The target is the fluoride-specific ion channel FluC from a Planctomycetota bacterium.

Target sequence: MVKDLISVGLGGALGAMARYLVGHLAQRFLGTGFPWGTLAANISGCFLIGLAYGLLQTAEASTPRLFIIVGVLGGFTTFSAFGYETLDLLKENGAGLAAANIGLQIAAGLSAVWLGQALSKTL

Starting minibinder sequence: HLKEELEKLREENIEAARSDIKELKDVIANAGSMSPETAVKSALGIIFSMMGHTINIVIIKPELEALN

Predicted complex (target, then binder):
């Protein structure tokens, strides 16, 4: 129990830190008009979690699964930032960009999970 | 023969994805000697490269099956 909580916590801290840096890089290179940082983090995180579940489902070690899946990838992806940013787009830029963010996050995110799992089965 | 060419291309993308996994492991292992920004940028590039190769792997499989 305690070792698992520590592993999840350490992973979550690293994941959140990495997400912050992705947001910073996206703002620097792609601007602030669309929440590209959250999109990039969630899509790449969805791909990685699809891959991780496929690969680790055959592994016996539960602690590495908790660190990676619950910890790192749980902290790296964010639904709350997506939700807030979608509302902000709706209020500031109109329904078009809000709908685009919703559509991209859902379609690309789910597609990314599927691709990650497909890759794990090919390896 | 077209079928043979598609099988080779699919295998090339599988090997590229394997190479990307190894490269990602190296970035993680050497993260302490990199700036945090450089490490994250490198890892993201590798992850999106893997996604691209996986798209090719998935697309080519139906093409091969259609040729049977």
């Amino acid at each position: 129990m305690v070792k698992d909580l520590i592993s999840v916590g350490l992973g979550g801290a690293l994941g959140a830190m990495a997400r912050y840096l992705v947001g910073h890089l996206a703002q620097r290179f792609l601007g602030t008009g669309f929440p590209w940082g959250t999109l990039a983090a969630n899509i790449s995180g969805c791909f990685l979690i699809g891959l991780a579940y496929g690969l680790l489902q055959t592994a016996e070690a539960s602690t590495p699964r908790l660190f990676i899946i619950v910890g790192v990838l749980g902290g790296f992806t964010t639904f709350s930032a997506f939700g807030y940013e979608t509302l902000d787009l709706l209020k500031e830029n109109g329904a078009g960009l809000a709908a685009a963010n919703i559509g991209l996050q859902i379609a690309a995110g789910l597609s990314a999970v599927w691709l990650g799992q497909a890759l794990s089965k090919t390896l | 023969h077209l079928k043979e060419e598609l099988e080779k291309l699919r295998e090339e993308n599988i090997e590229a994805a394997r190479s990307d996994i190894k490269e990602l492991k190296d970035v993680i292992a050497n993260a302490g000697s990199m700036s945090p920004e450089t490490a994250v940028k490198s890892a993201l590039g590798i992850i999106f490269s893997m996604m691209g190769h996986t798209i090719n792997i998935v697309i080519i499989k139906p093409e091969l099956e259609a040729l049977n």

Every structure and every effect on binding described here is a computed prediction, not a measurement.

## Variant 1: Val40Glu + Ile47Asn

Say we engineer Val40Glu + Ile47Asn into the starting binder, our first incumbent. Gain, loss, or no real change in binding?

Result: A large predicted loss. In the binder's second helix, Val40 rests against target Leu21 and Leu25, and Ile47 against target Ser44 and Leu48. The variant cannot be placed reliably on the target. Burying charged or polar groups against leucines is probably costly, though the two substitutions cannot be judged separately here.

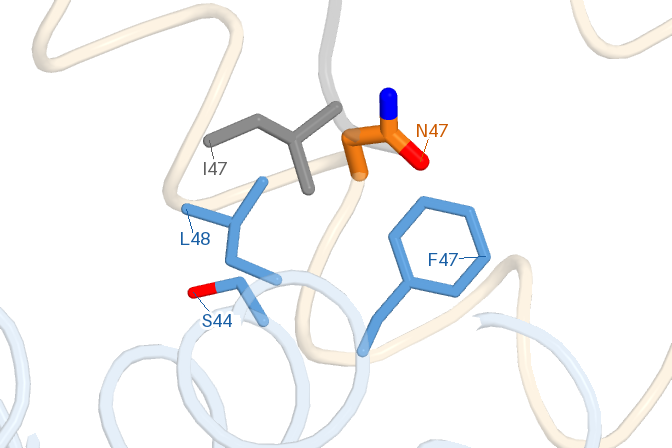
Ile47Asn, laid onto the incumbent's pose near target Ser44, Phe47 and Leu48, with the old side chain gray, the new one orange and target residues blue. In every panel, a dashed line is a polar contact in that particular model; the discussion ignores those that don't recur across predictions.

## Variant 2: Ile47Glu

Following Ile47Glu alone, how does the binder compare with the incumbent?

Result: It is predicted to bind far worse. Isoleucine's fit against target Ser44 and Leu48 gives way to an uncertain binding mode. Glutamate would have to shed water with no opposite charge on those residues to compensate, which suggests that the site needs a nonpolar side chain.

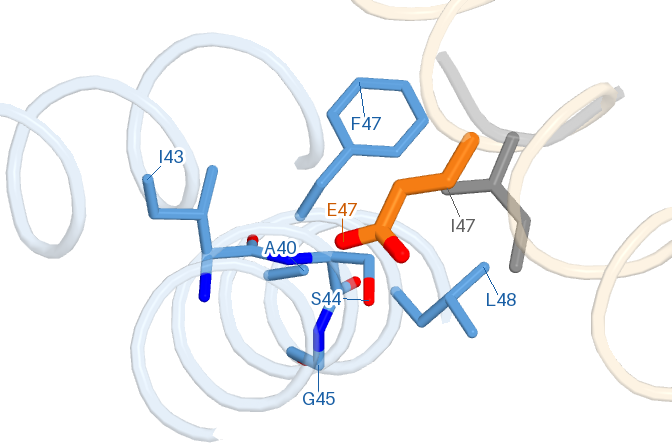
Ile47Glu, overlaid on the incumbent's pose, with target residues including Ile43, Ser44, Phe47 and Leu48.

## Variant 3: Ile47Phe + Met51Leu

Give me a call on Ile47Phe + Met51Leu: keep, cut, or indifferent?

Result: Cut; predicted binding worsens sharply. Binder Met51 lies one helical turn from Ile47 and meets target Ile43 and Phe47. Both replacements are hydrophobic, yet no convincing complex emerges. Shape may be the reason: phenylalanine is bulkier than isoleucine, and leucine is shorter and less pliable than methionine. Either could be responsible.

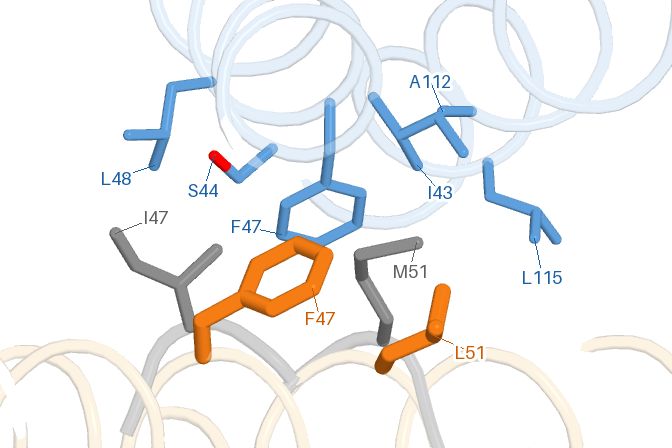
Ile47Phe + Met51Leu beside target Ile43, Ser44, Phe47, Leu48, Ala112 and Leu115.

## Variant 4: Ser33Asp

Could Ser33Asp weaken the interaction with the target?

Result: Unlikely; predicted binding stays about the same. Position 33 is in the loop between the binder's helices, where neither serine nor aspartate keeps a consistent contact with the target. The new charge can presumably stay in water. The substitution is not carried forward.

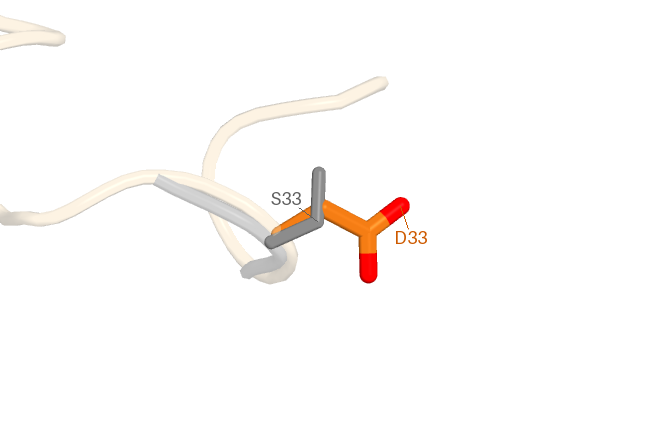
Ser33Asp, with no target residue near enough to draw.

## Variant 5: Lys41Phe + Ile55Pro

Suppose we build Lys41Phe + Ile55Pro into the second helix. Gain, loss, or no real change?

Result: A large loss in modelled binding. Binder Lys41 only grazes target Leu25 and Phe29, while Ile55 sits against target Leu115. The variant has no dependable placement. Proline is the natural suspect, since it lacks the backbone hydrogen that a helix uses for hydrogen bonding, but the phenylalanine is not tested alone.

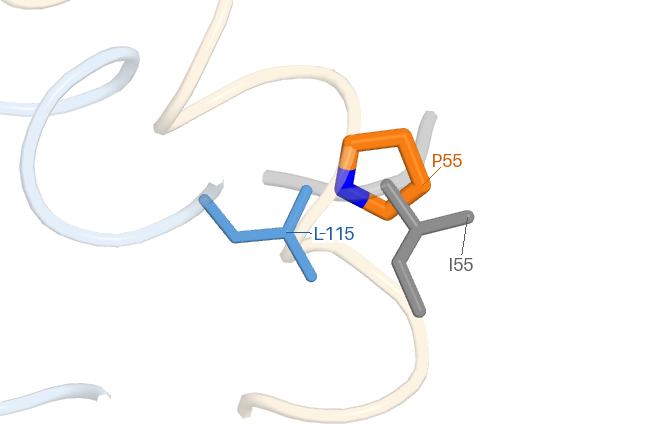
Ile55Pro, superimposed on the incumbent's pose beside target Leu115.

## Variant 6: Ile47Met

With Ile47Met in place, how does binding compare with the incumbent's?

Result: It is predicted to be worse, though the drop is milder than with glutamate. Methionine keeps the position nonpolar, but the contacts with target Ser44 and Leu48 can no longer be assigned with confidence. Isoleucine's compact, branched shape may suit this spot better than a flexible chain does.

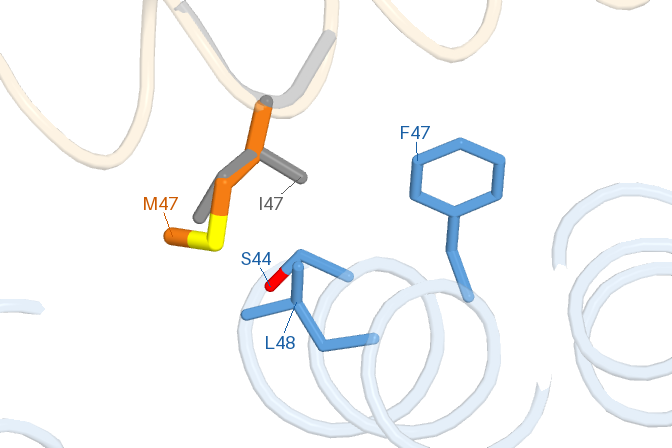
Ile47Met next to target Ser44, Phe47 and Leu48.

## Variant 7: Ala39Val + Lys41Ala

What is your call on Ala39Val + Lys41Ala: keep, cut, or indifferent?

Result: Keep; predicted binding improves, and this becomes the incumbent. Both sites are in the second helix. Position 39 has no regular target partner before or after. Lys41 brushes target Leu25 and Phe29, whereas Ala41 brushes only Leu25, and binder Glu37 loses its salt bridge to target Arg28. These contacts do not explain the gain. Removing a charge beside hydrophobic residues might help, but neither substitution can take the credit alone.

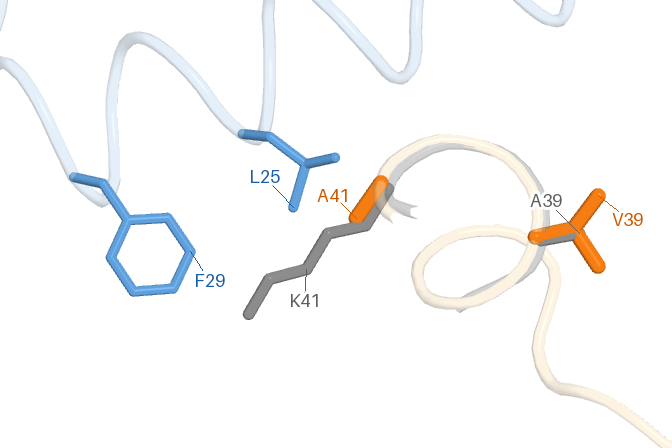
Ala39Val + Lys41Ala, shown with target Leu25 and Phe29.

## Variant 8: Ala17Asn + Thr54Val

Could Ala17Asn + Thr54Val weaken the interaction?

Result: Yes, it is predicted to weaken it greatly. Ala17, in the binder's first helix, and Thr54, in its second, both meet target Leu119, and Thr54 also reaches target Leu115. With both replaced, the binding arrangement is uncertain. Asparagine may be too large and polar for alanine's place, or threonine's hydroxyl may matter; this pair cannot tell us which.

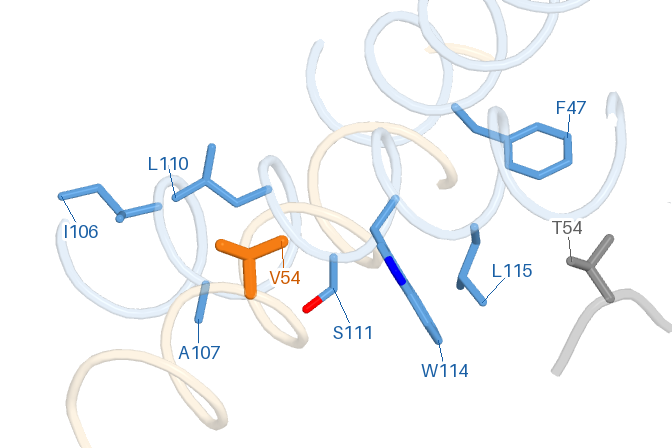
Thr54Val, laid onto the incumbent's pose, with target residues including Phe47, Trp114 and Leu115.

## Variant 9: Met51Ala

Say we introduce Met51Ala. Gain, loss, or no real change?

Result: A large computed loss. Methionine spans target Ile43 and Phe47, while alanine retains only Phe47. Binder Glu37 gains a contact with target Leu25, which evidently does not compensate. The likely lesson is that position 51 needs enough reach to cover this hydrophobic patch.

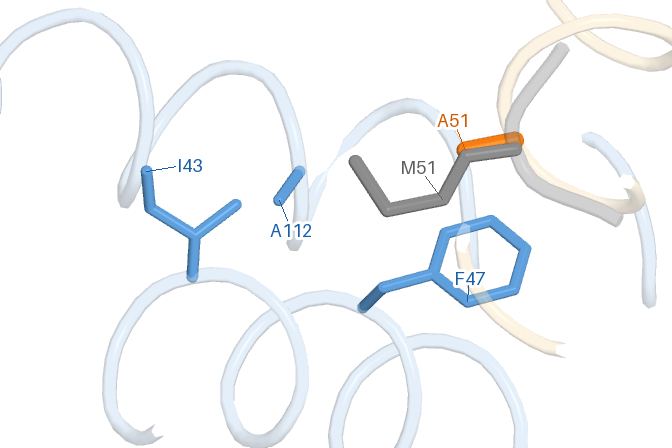
Met51Ala with target Ile43, Phe47 and Ala112.

## Variant 10: Thr54Asp

Following Thr54Asp, where does the binder stand against the incumbent?

Result: It is expected to bind far worse. Threonine nestles against target Leu115 and Leu119, and the aspartate variant finds no clear position on the target. The two side chains are similar in size, so the probable trouble is a negative charge between leucines.

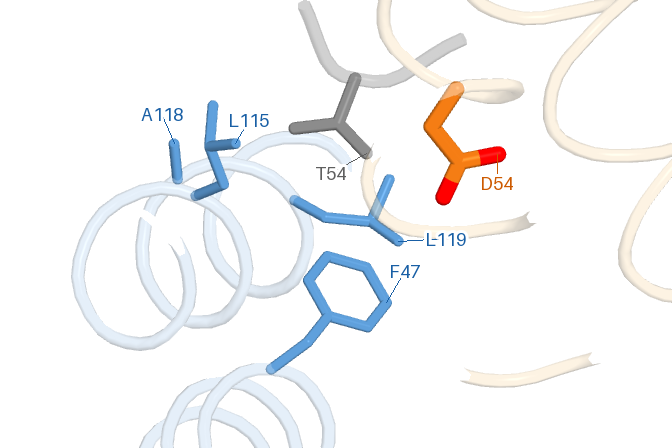
Thr54Asp, overlaid on the incumbent's pose near target Phe47, Leu115, Ala118 and Leu119.

## Variant 11: Gly32Phe

Make a call on Gly32Phe: keep, cut, or indifferent?

Result: Keep; modelled binding improves, and Gly32Phe joins Ala39Val + Lys41Ala in the incumbent. Neither glycine nor phenylalanine at this loop position holds a steady contact with the target, so direct packing offers no explanation. Replacing glycine restricts the backbone and might steady the loop, but that is conjecture.

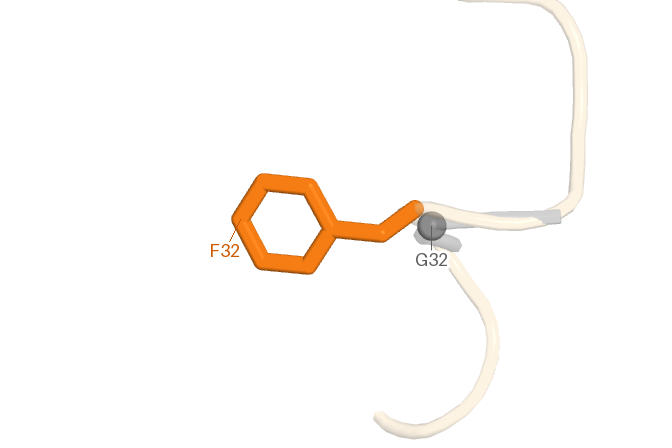
Gly32Phe, with no target residue within drawing distance.

## Variant 12: Pro36Lys

Might Pro36Lys weaken the binder's hold on the target?

Result: Yes, and by a wide margin in the prediction. Pro36, near the start of the second helix, makes only glancing contact with target Leu21. With lysine there, the complex is poorly defined. So light a contact hardly accounts for the loss. Proline may help set the start of the helix, or lysine's charge may sit badly near the leucine.

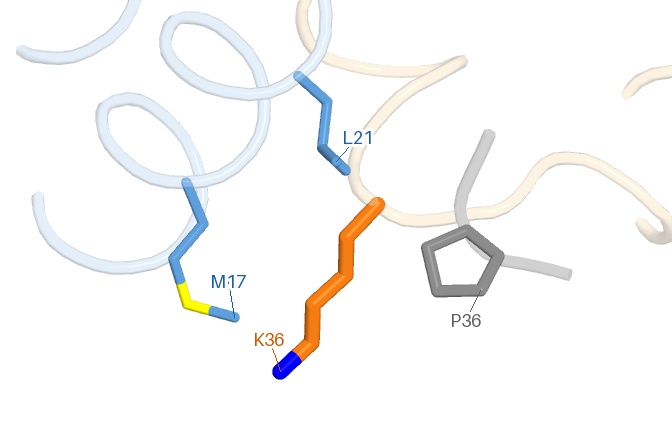
Pro36Lys, superimposed on the incumbent's pose beside target Met17 and Leu21.

## Variant 13: Ile14Glu

Suppose we put Ile14Glu into the first helix. Gain, loss, or no real change?

Result: A heavy predicted loss. In the incumbent, Ile14 just skims target Thr122, yet the glutamate variant has no trustworthy docking position. A charge may be unwelcome at this edge of the interface, or isoleucine may support the binder's own fold. The contact alone does not settle it.

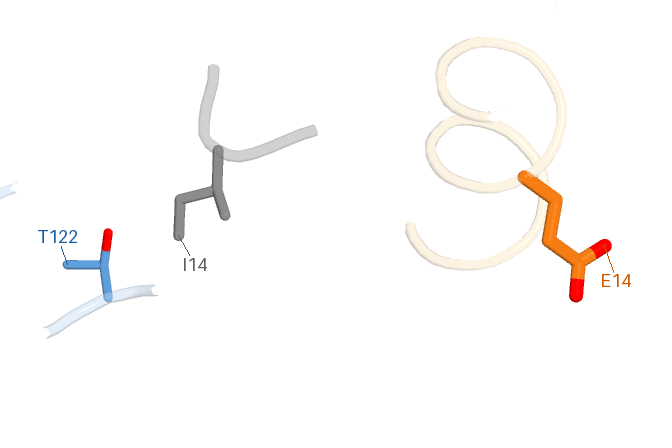
Ile14Glu, laid onto the incumbent's pose next to target Thr122.

## Variant 14: Leu44Tyr

After Leu44Tyr, how does the binder measure up to the incumbent?

Result: Its computed binding is far worse. Leu44, in the second helix, presses against target Val22, and tyrosine leaves the binder's placement in doubt. The larger ring may crowd the site, and its hydroxyl would need a hydrogen-bond partner that a valine side chain cannot supply.

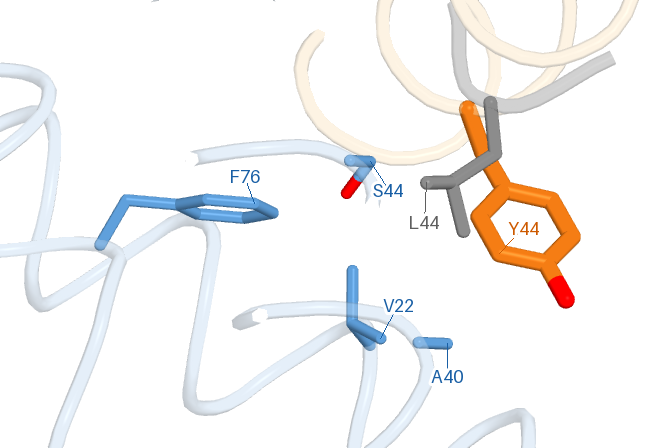
Leu44Tyr among target Val22, Ala40, Ser44 and Phe76.

## Variant 15: Ile57Gln

Your call on Ile57Gln: keep, cut, or indifferent?

Result: Cut; predicted binding falls steeply. Ile57, in the second helix, lightly touches target Leu119 and Thr122, and no reliable complex is found with glutamine. As at binder position 14, a polar replacement for a marginal isoleucine costs more than its contacts suggest, perhaps because it also disturbs packing within the binder.

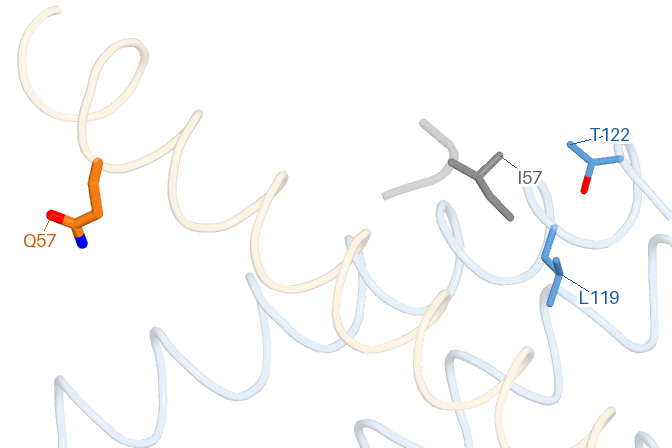
Ile57Gln, overlaid on the incumbent's pose near target Leu119 and Thr122.

## Variant 16: Arg18Lys + Glu37Met

Could Arg18Lys + Glu37Met weaken the interaction?

Result: Yes, the modelled interaction is much weaker. Arg18, in the binder's first helix, lies against target Leu123. In the current incumbent, Glu37 in the second helix hydrogen-bonds to target His24, touches Leu25 and again forms the salt bridge with Arg28. The variant's binding mode is unresolved. Methionine cannot replace those polar interactions, and lysine lacks arginine's broad, flat tip, so either substitution may contribute.

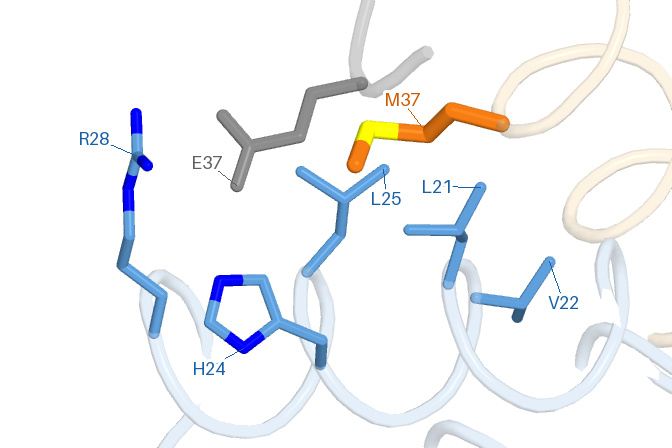
Glu37Met, superimposed on the incumbent's pose with target Leu21, Val22, His24, Leu25 and Arg28.

## Variant 17: Pro62Ala

Say we engineer Pro62Ala into the binder. Gain, loss, or no real change?

Result: A predicted gain, and the incumbent takes up Pro62Ala. Position 62 lies late in the second helix, with no persistent target contact as either residue, so the benefit seems indirect. Alanine favors helices where proline interrupts them, and it may stabilize the helix that carries most of the interface.

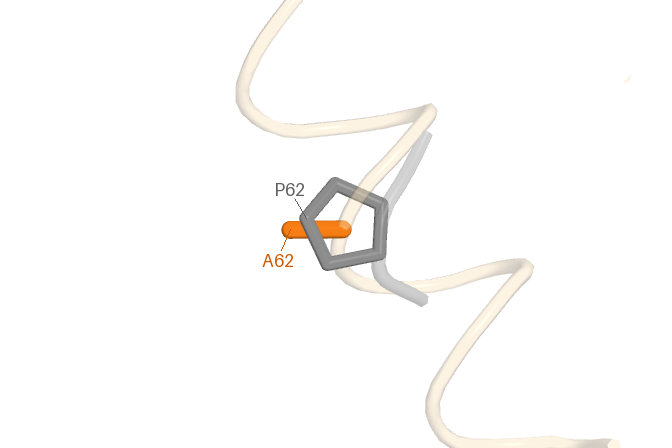
Pro62Ala, with no target residue close enough to appear.

## Variant 18: Thr54Tyr

Following Thr54Tyr, how does the binder compare with the incumbent?

Result: It is predicted to bind far worse, and the incumbent stays. Threonine fits against target Leu115 and Leu119, whereas the tyrosine variant cannot be positioned with confidence. The ring is probably too big. Together with the aspartate result, this suggests a site sensitive to both bulk and charge.

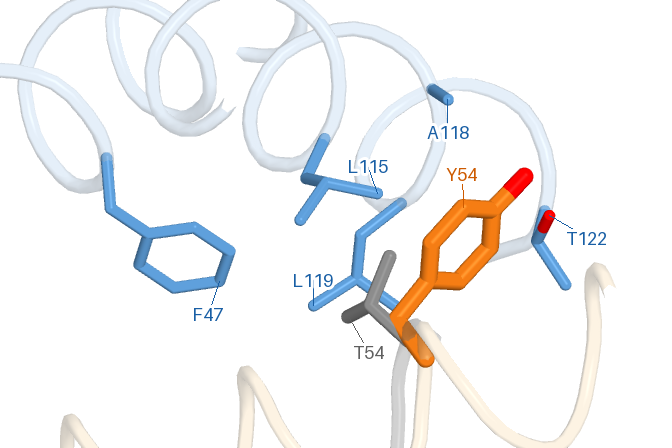
Thr54Tyr beside target Phe47, Leu115, Ala118, Leu119 and Thr122.

## What this target wants

The best design carries Gly32Phe + Ala39Val + Lys41Ala + Pro62Ala. It is predicted to bind far better than the starting binder, and its interface is modelled with confidence.

Final sequence: HLKEELEKLREENIEAARSDIKELKDVIANAFSMSPETVVASALGIIFSMMGHTINIVIIKAELEALN

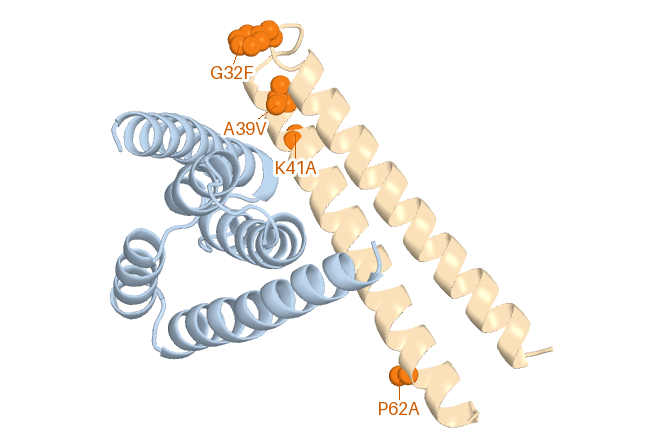
The whole final complex, with the target pale blue, the binder pale orange and the side chains that differ from the start as orange spheres.

The predictions favor a closely fitted, mostly hydrophobic face laid against the target's helices. The binder's second helix carries most of it. Val40 meets target Ala18, Leu21, Val22 and Leu25; Leu44 shares target Val22, and Glu37 shares target Leu25, without its earlier polar contacts. In the middle, binder Ile47, Phe48, Met50 and Met51 cover target Ile43, Ser44, Phe47 and Leu48. Farther along, binder Thr54, Ile55 and Val58 cover target Trp114, Leu115 and Leu119. The first helix adds Ile14, Ala17, Arg18 and Ile21 against target Leu119, Thr122 and Leu123.

Single substitutions give the clearest guidance. In the binder, the predictions favor branched isoleucine at 47, a long nonpolar side chain at 51, a small uncharged one at 54, leucine over tyrosine at 44, hydrophobic residues at 14 and 57, and proline over lysine at 36. They disfavor new charges or polar groups on this face, and aromatic rings in place of its smaller side chains. The predicted gains all come from positions with little or no target contact, so the favored approach is to preserve the contact face and refine the loop and helix that support it.